Designing a minibinder for a HicB-like antitoxin

The target is a HicB-like antitoxin domain-containing protein from Acidobacteriota, and the sequence may represent just one domain. Its site comprises strands, the helical surface beside them and nearby loops.

Target sequence: MAQQYLVVYEKSVNGWGAYVPDLPGLGVVGDTLEEVQRLIRDGIELHLESLKEHGDPIPKPAAKSDYVDVDASLLA

Starting binder, 90 residues: SLLEEIKEKAEKVSKLSVELLKDLRKKGINVMDFILIIAKGAGDLDFLAELLSEQARVIAEIGDNSEKSRELIREIKELMEMIEEYERSQ

Backbone model:
Amino acid sequence: MAQQYLVVYEKSVNGWGAYVPDLPGLGVVGDTLEEVQRLIRDGIELHLESLKEHGDPIPKPAAKSDYVDVDASLLA
Amino acid sequence: SLLEEIKEKAEKVSKLSVELLKDLRKKGINVMDFILIIAKGAGDLDFLAELLSEQARVIAEIGDNSEKSRELIREIKELMEMIEEYERSQ
């Protein structure tokens, strides 16, 4: 059974960034969302392998995400 | 252009980051706090600058005196200077 880590993507003027709230020792940047999506998957695997090989605890996936409706008038 | 130079250096930092992590693991050095940076292109420059600052601090704390550690720290500092210059010009 696969475990899942939450990934957060951030768009900027020059491209994208990604991080994993439960894995703070990993950060990814790239020009497109698709590239960053590939890179964060590879990064998670590499980071987890490093923790495992060194005998460090593997953080359990605990982060959650949600969407909250807001009155559009507050954004004007 | 400065942005293209930033992209090239970010990818070099990314490569060195992965290589140093592997070298430290082979030496049995504790890398729990190590910051792994993976870059393809420039991306989110503010986020990249934050990662670079954290990575440099952690490498200094580890205290590995290898040529690869010194090279990565040098590349980080140069890249942070380039990002700062680029953002001033925007």

All structures and changes in binding described here come from computation, not experiment. Each candidate is made by editing the best design so far and is compared with it.

1. What follows from V31D in a binder loop and L48Y in helix 2? Prediction: Affinity is predicted to fall. Val31 grazes target Ser50 and His54, whereas aspartate finds no steady partner. Tyr48 still rests on target Val29, but binder Phe47 loses target Gly27. New packing by binder Met32 and Ile35 appears not to compensate, and neither edit can be blamed alone.

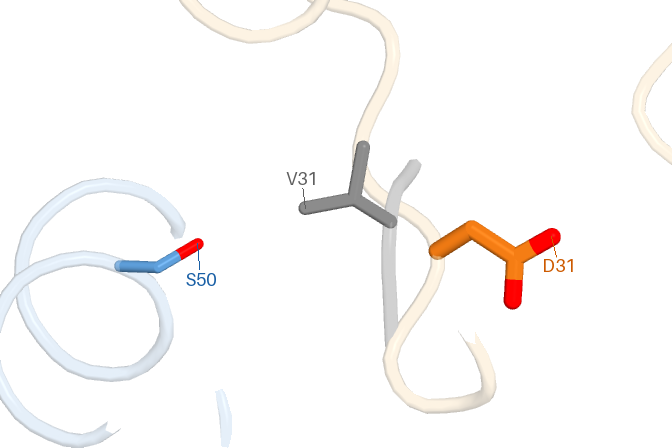
V31D near target Ser50, with the old side chain gray, the new one orange and target residues blue. The close-ups each come from a single predicted structure, whose polar contacts are dashed; the discussion ignores those that don't recur across predictions.

2. How does L21E in helix 1 fare? Prediction: It is predicted to be tolerated. Leucine packs against target Ser50, while glutamate only brushes it, suggesting that this contact is dispensable in the starting design. The edit is not kept.

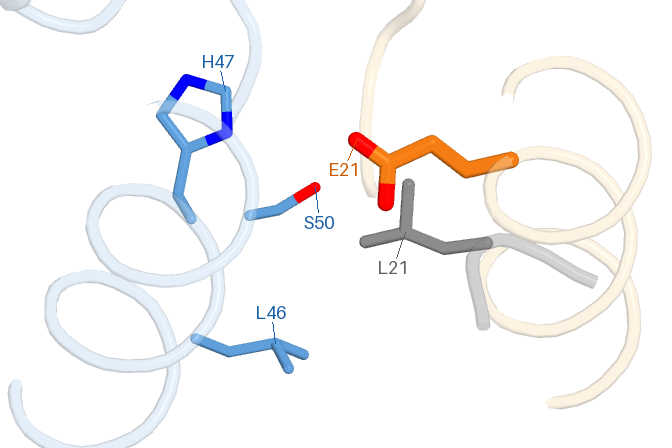
L21E with target Leu46, His47 and Ser50.

3. What does L48F do on its own? Prediction: It is predicted to destabilize the complex. Both side chains meet target Val29, but binder Ile38 and Phe47 lose target Val28 and Gly27, respectively. The bulkier ring may displace its neighbours.

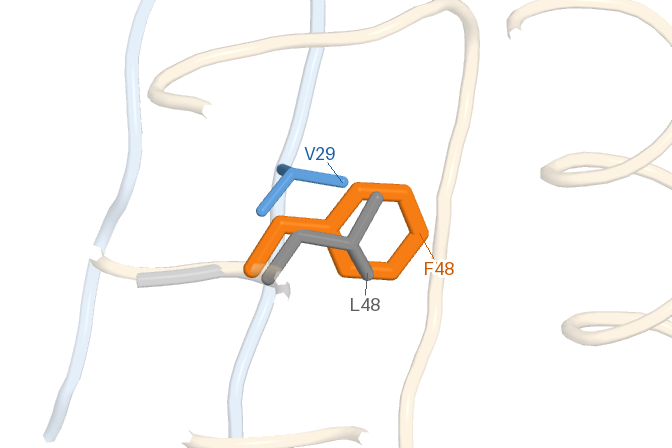
L48F beside target Val29.

4. What happens with K40S in the binder's strand and G43H in the following loop? Prediction: The pair is predicted to be severely damaging, with no reliable bound arrangement. Lys40 originally pairs its backbone with target Val29 and Asp31 and packs against target Glu35. Gly43 skims the target around Trp16 and Gly30, where histidine may not fit, although the edits are not separated.

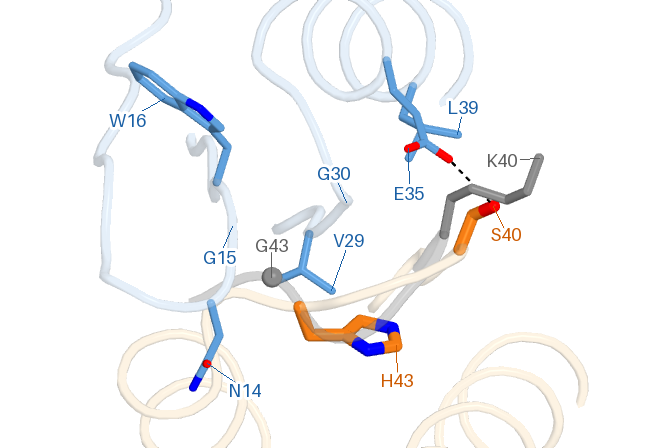
K40S and G43H with target Asn14, Trp16, Val29, Gly30 and Glu35.

5. What is the effect of the loop edit F34H? Prediction: Predicted affinity falls. Phenylalanine lightly touches target Gly25, while histidine settles against target Pro24. Binder Leu36 loses its backbone hydrogen bond to that glycine, so the new contact may come at the expense of strand pairing.

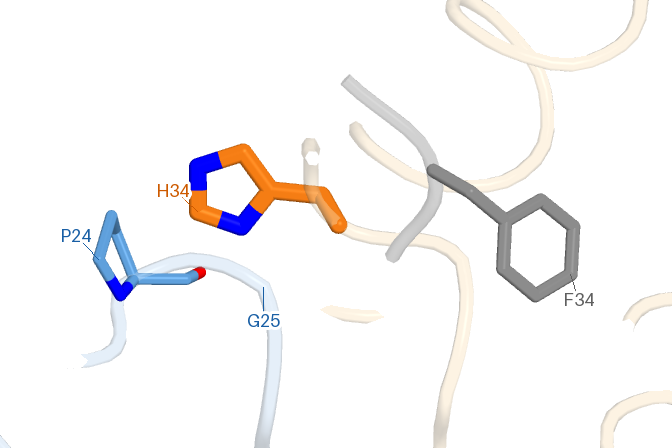
F34H near target Pro24 and Gly25, with the old binder laid onto the new pose.

6. How does the complex respond to F47V in helix 2? Prediction: Predicted affinity falls sharply, and no dependable pose emerges. Phe47 covers target Ala18, Tyr19 and Gly27. Alanine and glycine leave a shallow surface that a broad ring probably fills better than valine.

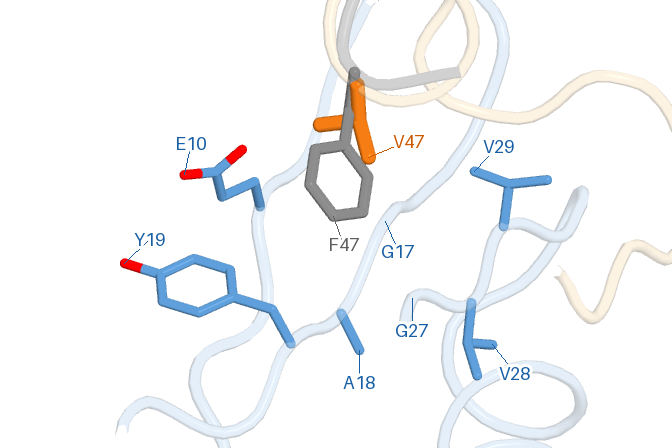
F47V with target Ala18, Tyr19 and Gly27.

7. What about the loop edit D44E combined with F47L? Prediction: Together they are predicted to be damaging. Glu44 keeps the backbone bond to target Trp16 and now packs against the nearby, like-charged target Glu10. Leu47 reaches target Gly17 and Ala18 but misses Tyr19 and Gly27. Charge repulsion, reduced coverage or both could be responsible.

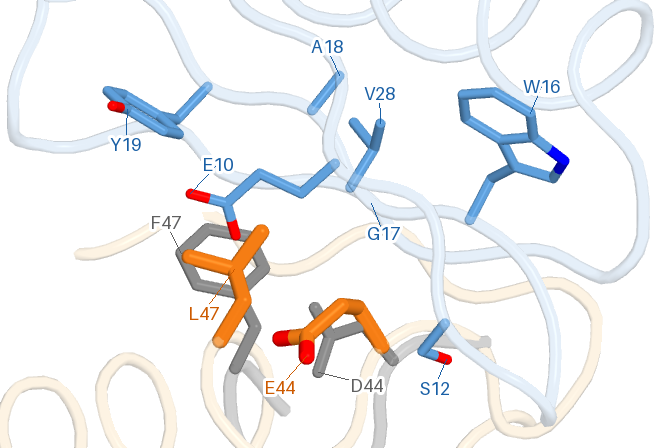
D44E and F47L with target Glu10, Trp16, Gly17, Ala18 and Tyr19.

8. Where does L36S in the binder's strand lead? Prediction: The modelled complex is destabilized. Serine preserves the backbone bonds to target Gly25 and Gly27 but gives up leucine's packing on target Leu26 and Leu46. Binder Val18 also loses target Leu46. Strand pairing apparently needs the support of a hydrophobic side chain here.

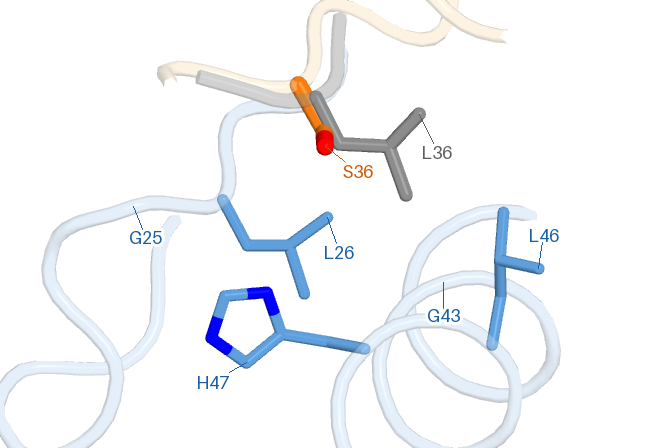
L36S with target Gly25, Leu26 and Leu46.

9. What comes of V18K and R25V, both in helix 1? Prediction: Predicted affinity rises. Lys18 packs on target Leu46 as valine did, plausibly through its hydrocarbon stem. Val25 keeps target Ser50 and replaces arginine's salt bridge to target Glu53 with packing. Binder Gly28 and Val31 gain backbone hydrogen bonds to target His54 and Asp56, respectively, suggesting a better seated loop. Credit belongs to the pair, which is carried forward in the best design so far.

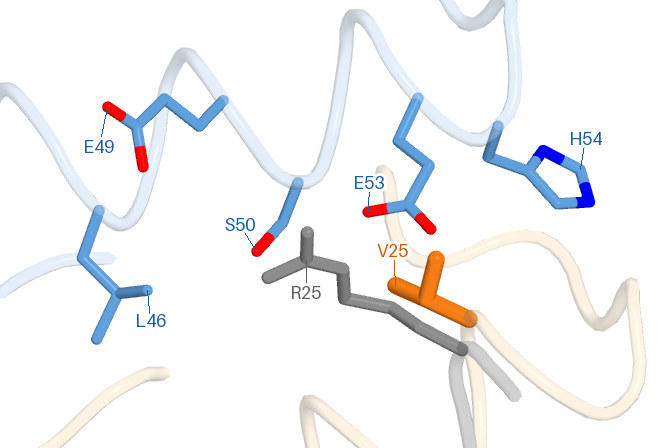
R25V with target Leu46, Ser50, Glu53 and His54.

10. What does the loop edit I35V bring? Prediction: Predicted affinity is essentially unchanged. The shorter valine loosens contact with target Gly25, while binder Val31 gains packing on target Ser50, perhaps offsetting the loss. Ile35 stays.

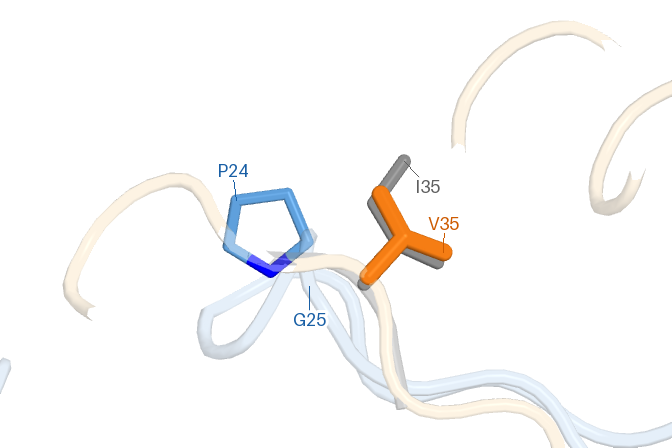
I35V near target Pro24 and Gly25.

11. How does L36H fare in the strand? Prediction: It is predicted to be damaging. Histidine retains leucine's backbone bonds and packing and adds a hydrogen bond to target His47. Despite other new contacts, binder Leu21 and Val25 lose target Ser50, and Val25 also loses target Glu53. A polar ring may suit this hydrophobic patch poorly and shift helix 1.

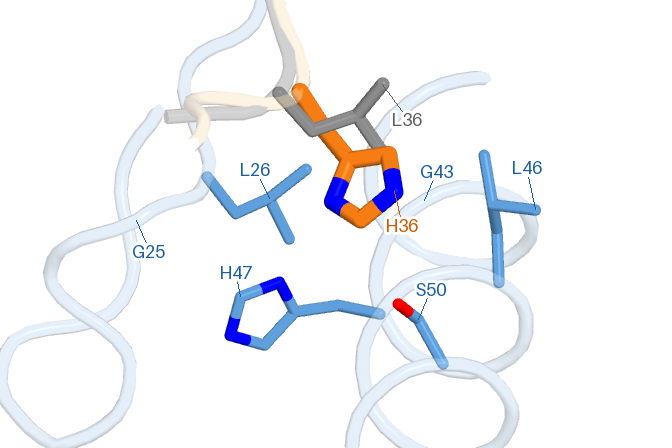
L36H with target Leu26, Leu46, His47 and Ser50.

12. What results from L21R in helix 1? Prediction: Affinity is expected to fall. Arginine trades packing on target Ser50 for hydrogen bonds to it and to target His47. Binder Val25 loses that serine, and binder Val31 loses its bond to target Asp56. Since glutamate was tolerated in the starting design, these neighbouring losses seem a likelier cause than charge as such.

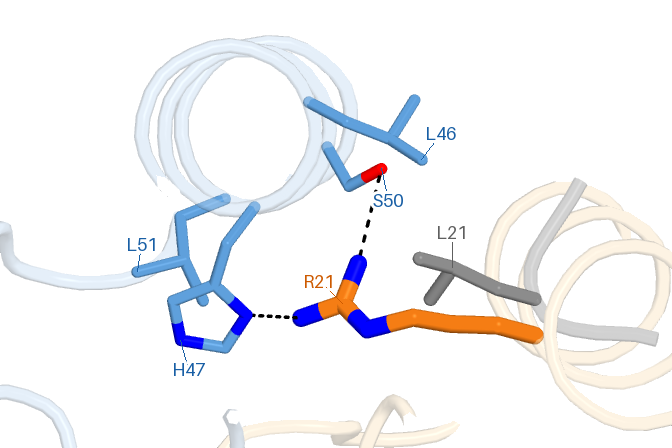
L21R with target Leu46, His47, Ser50 and Leu51.

13. What happens when L21I accompanies F34L? Prediction: The combination is predicted to destabilize the complex. Ile21 makes only glancing contact with target Ser50, and Leu34 skims target Gly25 without reaching His47 as phenylalanine did. Binder Val25 and Val31 suffer the same losses as with L21R, but the individual effects remain unresolved.

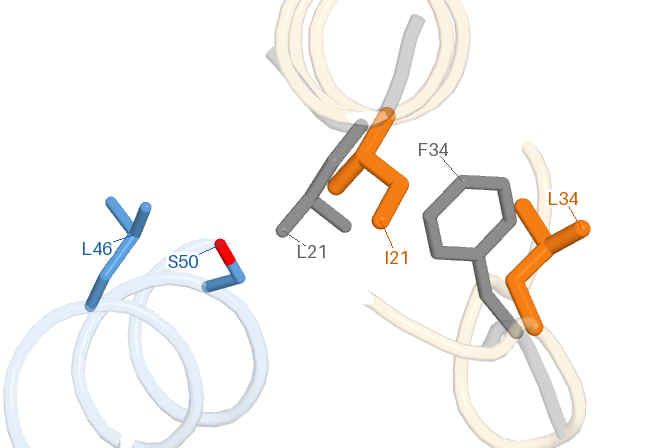
L21I and F34L, with target Leu46 and Ser50.

14. What is the effect of F47A in helix 2? Prediction: Predicted affinity falls. The ring now spans target Gly17, Ala18, Tyr19, Gly27 and Val29, whereas alanine merely grazes target Glu10. Lost coverage probably matters, though the contacts do not explain why valine fared worse in the starting design.

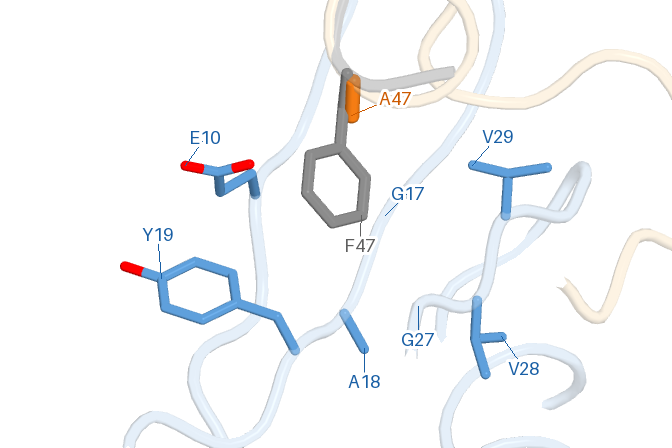
F47A with target Glu10, Gly17, Ala18, Tyr19, Gly27 and Val29.

15. What does the loop edit N30S do? Prediction: It is predicted to be advantageous. Serine keeps the backbone bond to target His54 and the hydrogen bond to target Asp56. Asparagine's packing on that histidine disappears, as does binder Ile29's bond to it, but binder Val31 gains target Ser50 and Leu51. The smaller side chain may let the loop settle closer. N30S joins the best design so far.

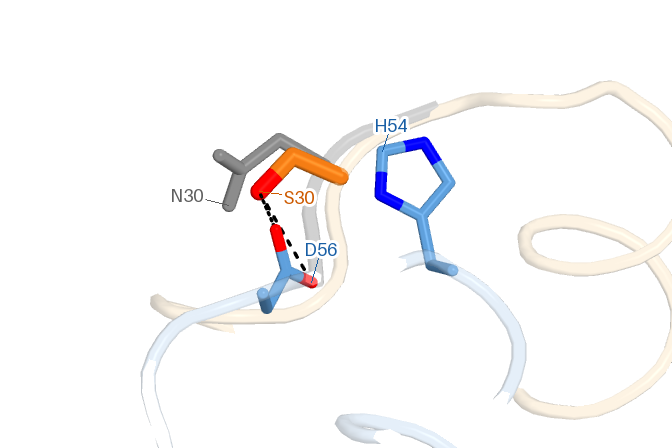
N30S with target His54 and Asp56.

16. What follows from L48V together with Y86D in helix 3? Prediction: They are predicted to destabilize the complex greatly. Val48 still meets target Val29, while Asp86 loses tyrosine's light touch on target Asn14. Binder Asp44 also loses its backbone bond to target Trp16. Disturbed packing within the binder might contribute, but these contacts neither explain so large a drop nor single out one edit.

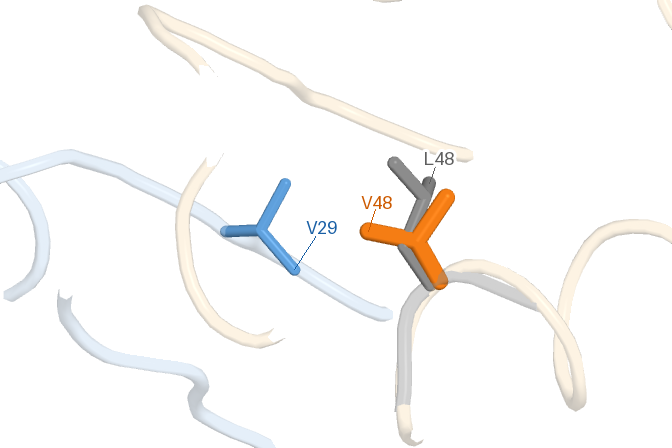
L48V beside target Val29.

17. How do the loop edits I29T and V31I fare? Prediction: They are predicted to be tolerated. Thr29 forms a backbone bond to target His54, which isoleucine only grazes. Ile31 reproduces valine's contacts with target Ser50, Leu51 and Asp56, and binder Lys40 gains a salt bridge to target Glu35. The additions bring no clear predicted benefit, and neither edit is kept.

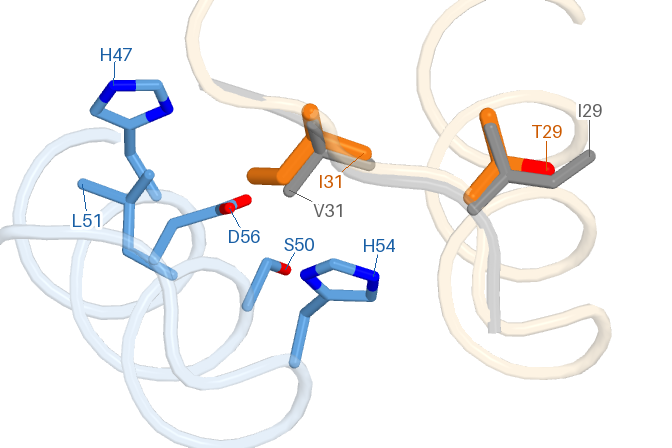
V31I and I29T with target Ser50, Leu51, His54 and Asp56.

The best design overall is candidate 15, carrying V18K, R25V and N30S. It is predicted to bind far better than the start, and its interface is modelled with confidence.

Final binder: SLLEEIKEKAEKVSKLSKELLKDLVKKGISVMDFILIIAKGAGDLDFLAELLSEQARVIAEIGDNSEKSRELIREIKELMEMIEEYERSQ

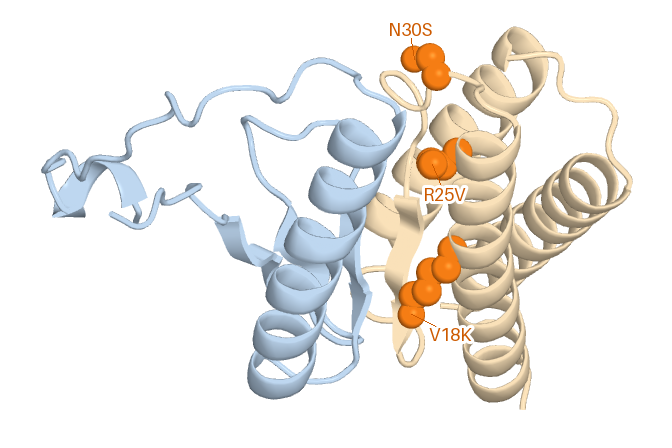
The whole final complex, with the target pale blue, the binder pale orange and side chains that differ from the start as orange spheres.

For this target, the predictions favor a binder strand whose Leu36, Ile38 and Lys40 pair by backbone with target Gly25, Gly27, Val29 and Asp31. Hydrophobic side chains at binder positions 36 and 38 pack against target Leu26, Leu46, Val28 and Leu39. Over the target's strands, the preferred binder residues are a broad aromatic Phe47 and a medium-sized aliphatic Leu48. Along the target's helix, the predictions favor binder Lys18 and Val25 as a pair, with Leu21 retained. Next come a small polar Ser30 and a branched hydrophobic residue at position 31, in a binder loop that hydrogen-bonds to target His54 and Asp56.

The predictions argue against shrinking binder Phe47, placing serine or histidine at 36, or introducing a ring at 48, histidine at 34 or arginine at 21. The combinations K40S with G43H and L48V with Y86D are especially unfavorable in the models. An added hydrogen bond offers little predicted benefit when neighbouring packing or strand pairing is lost.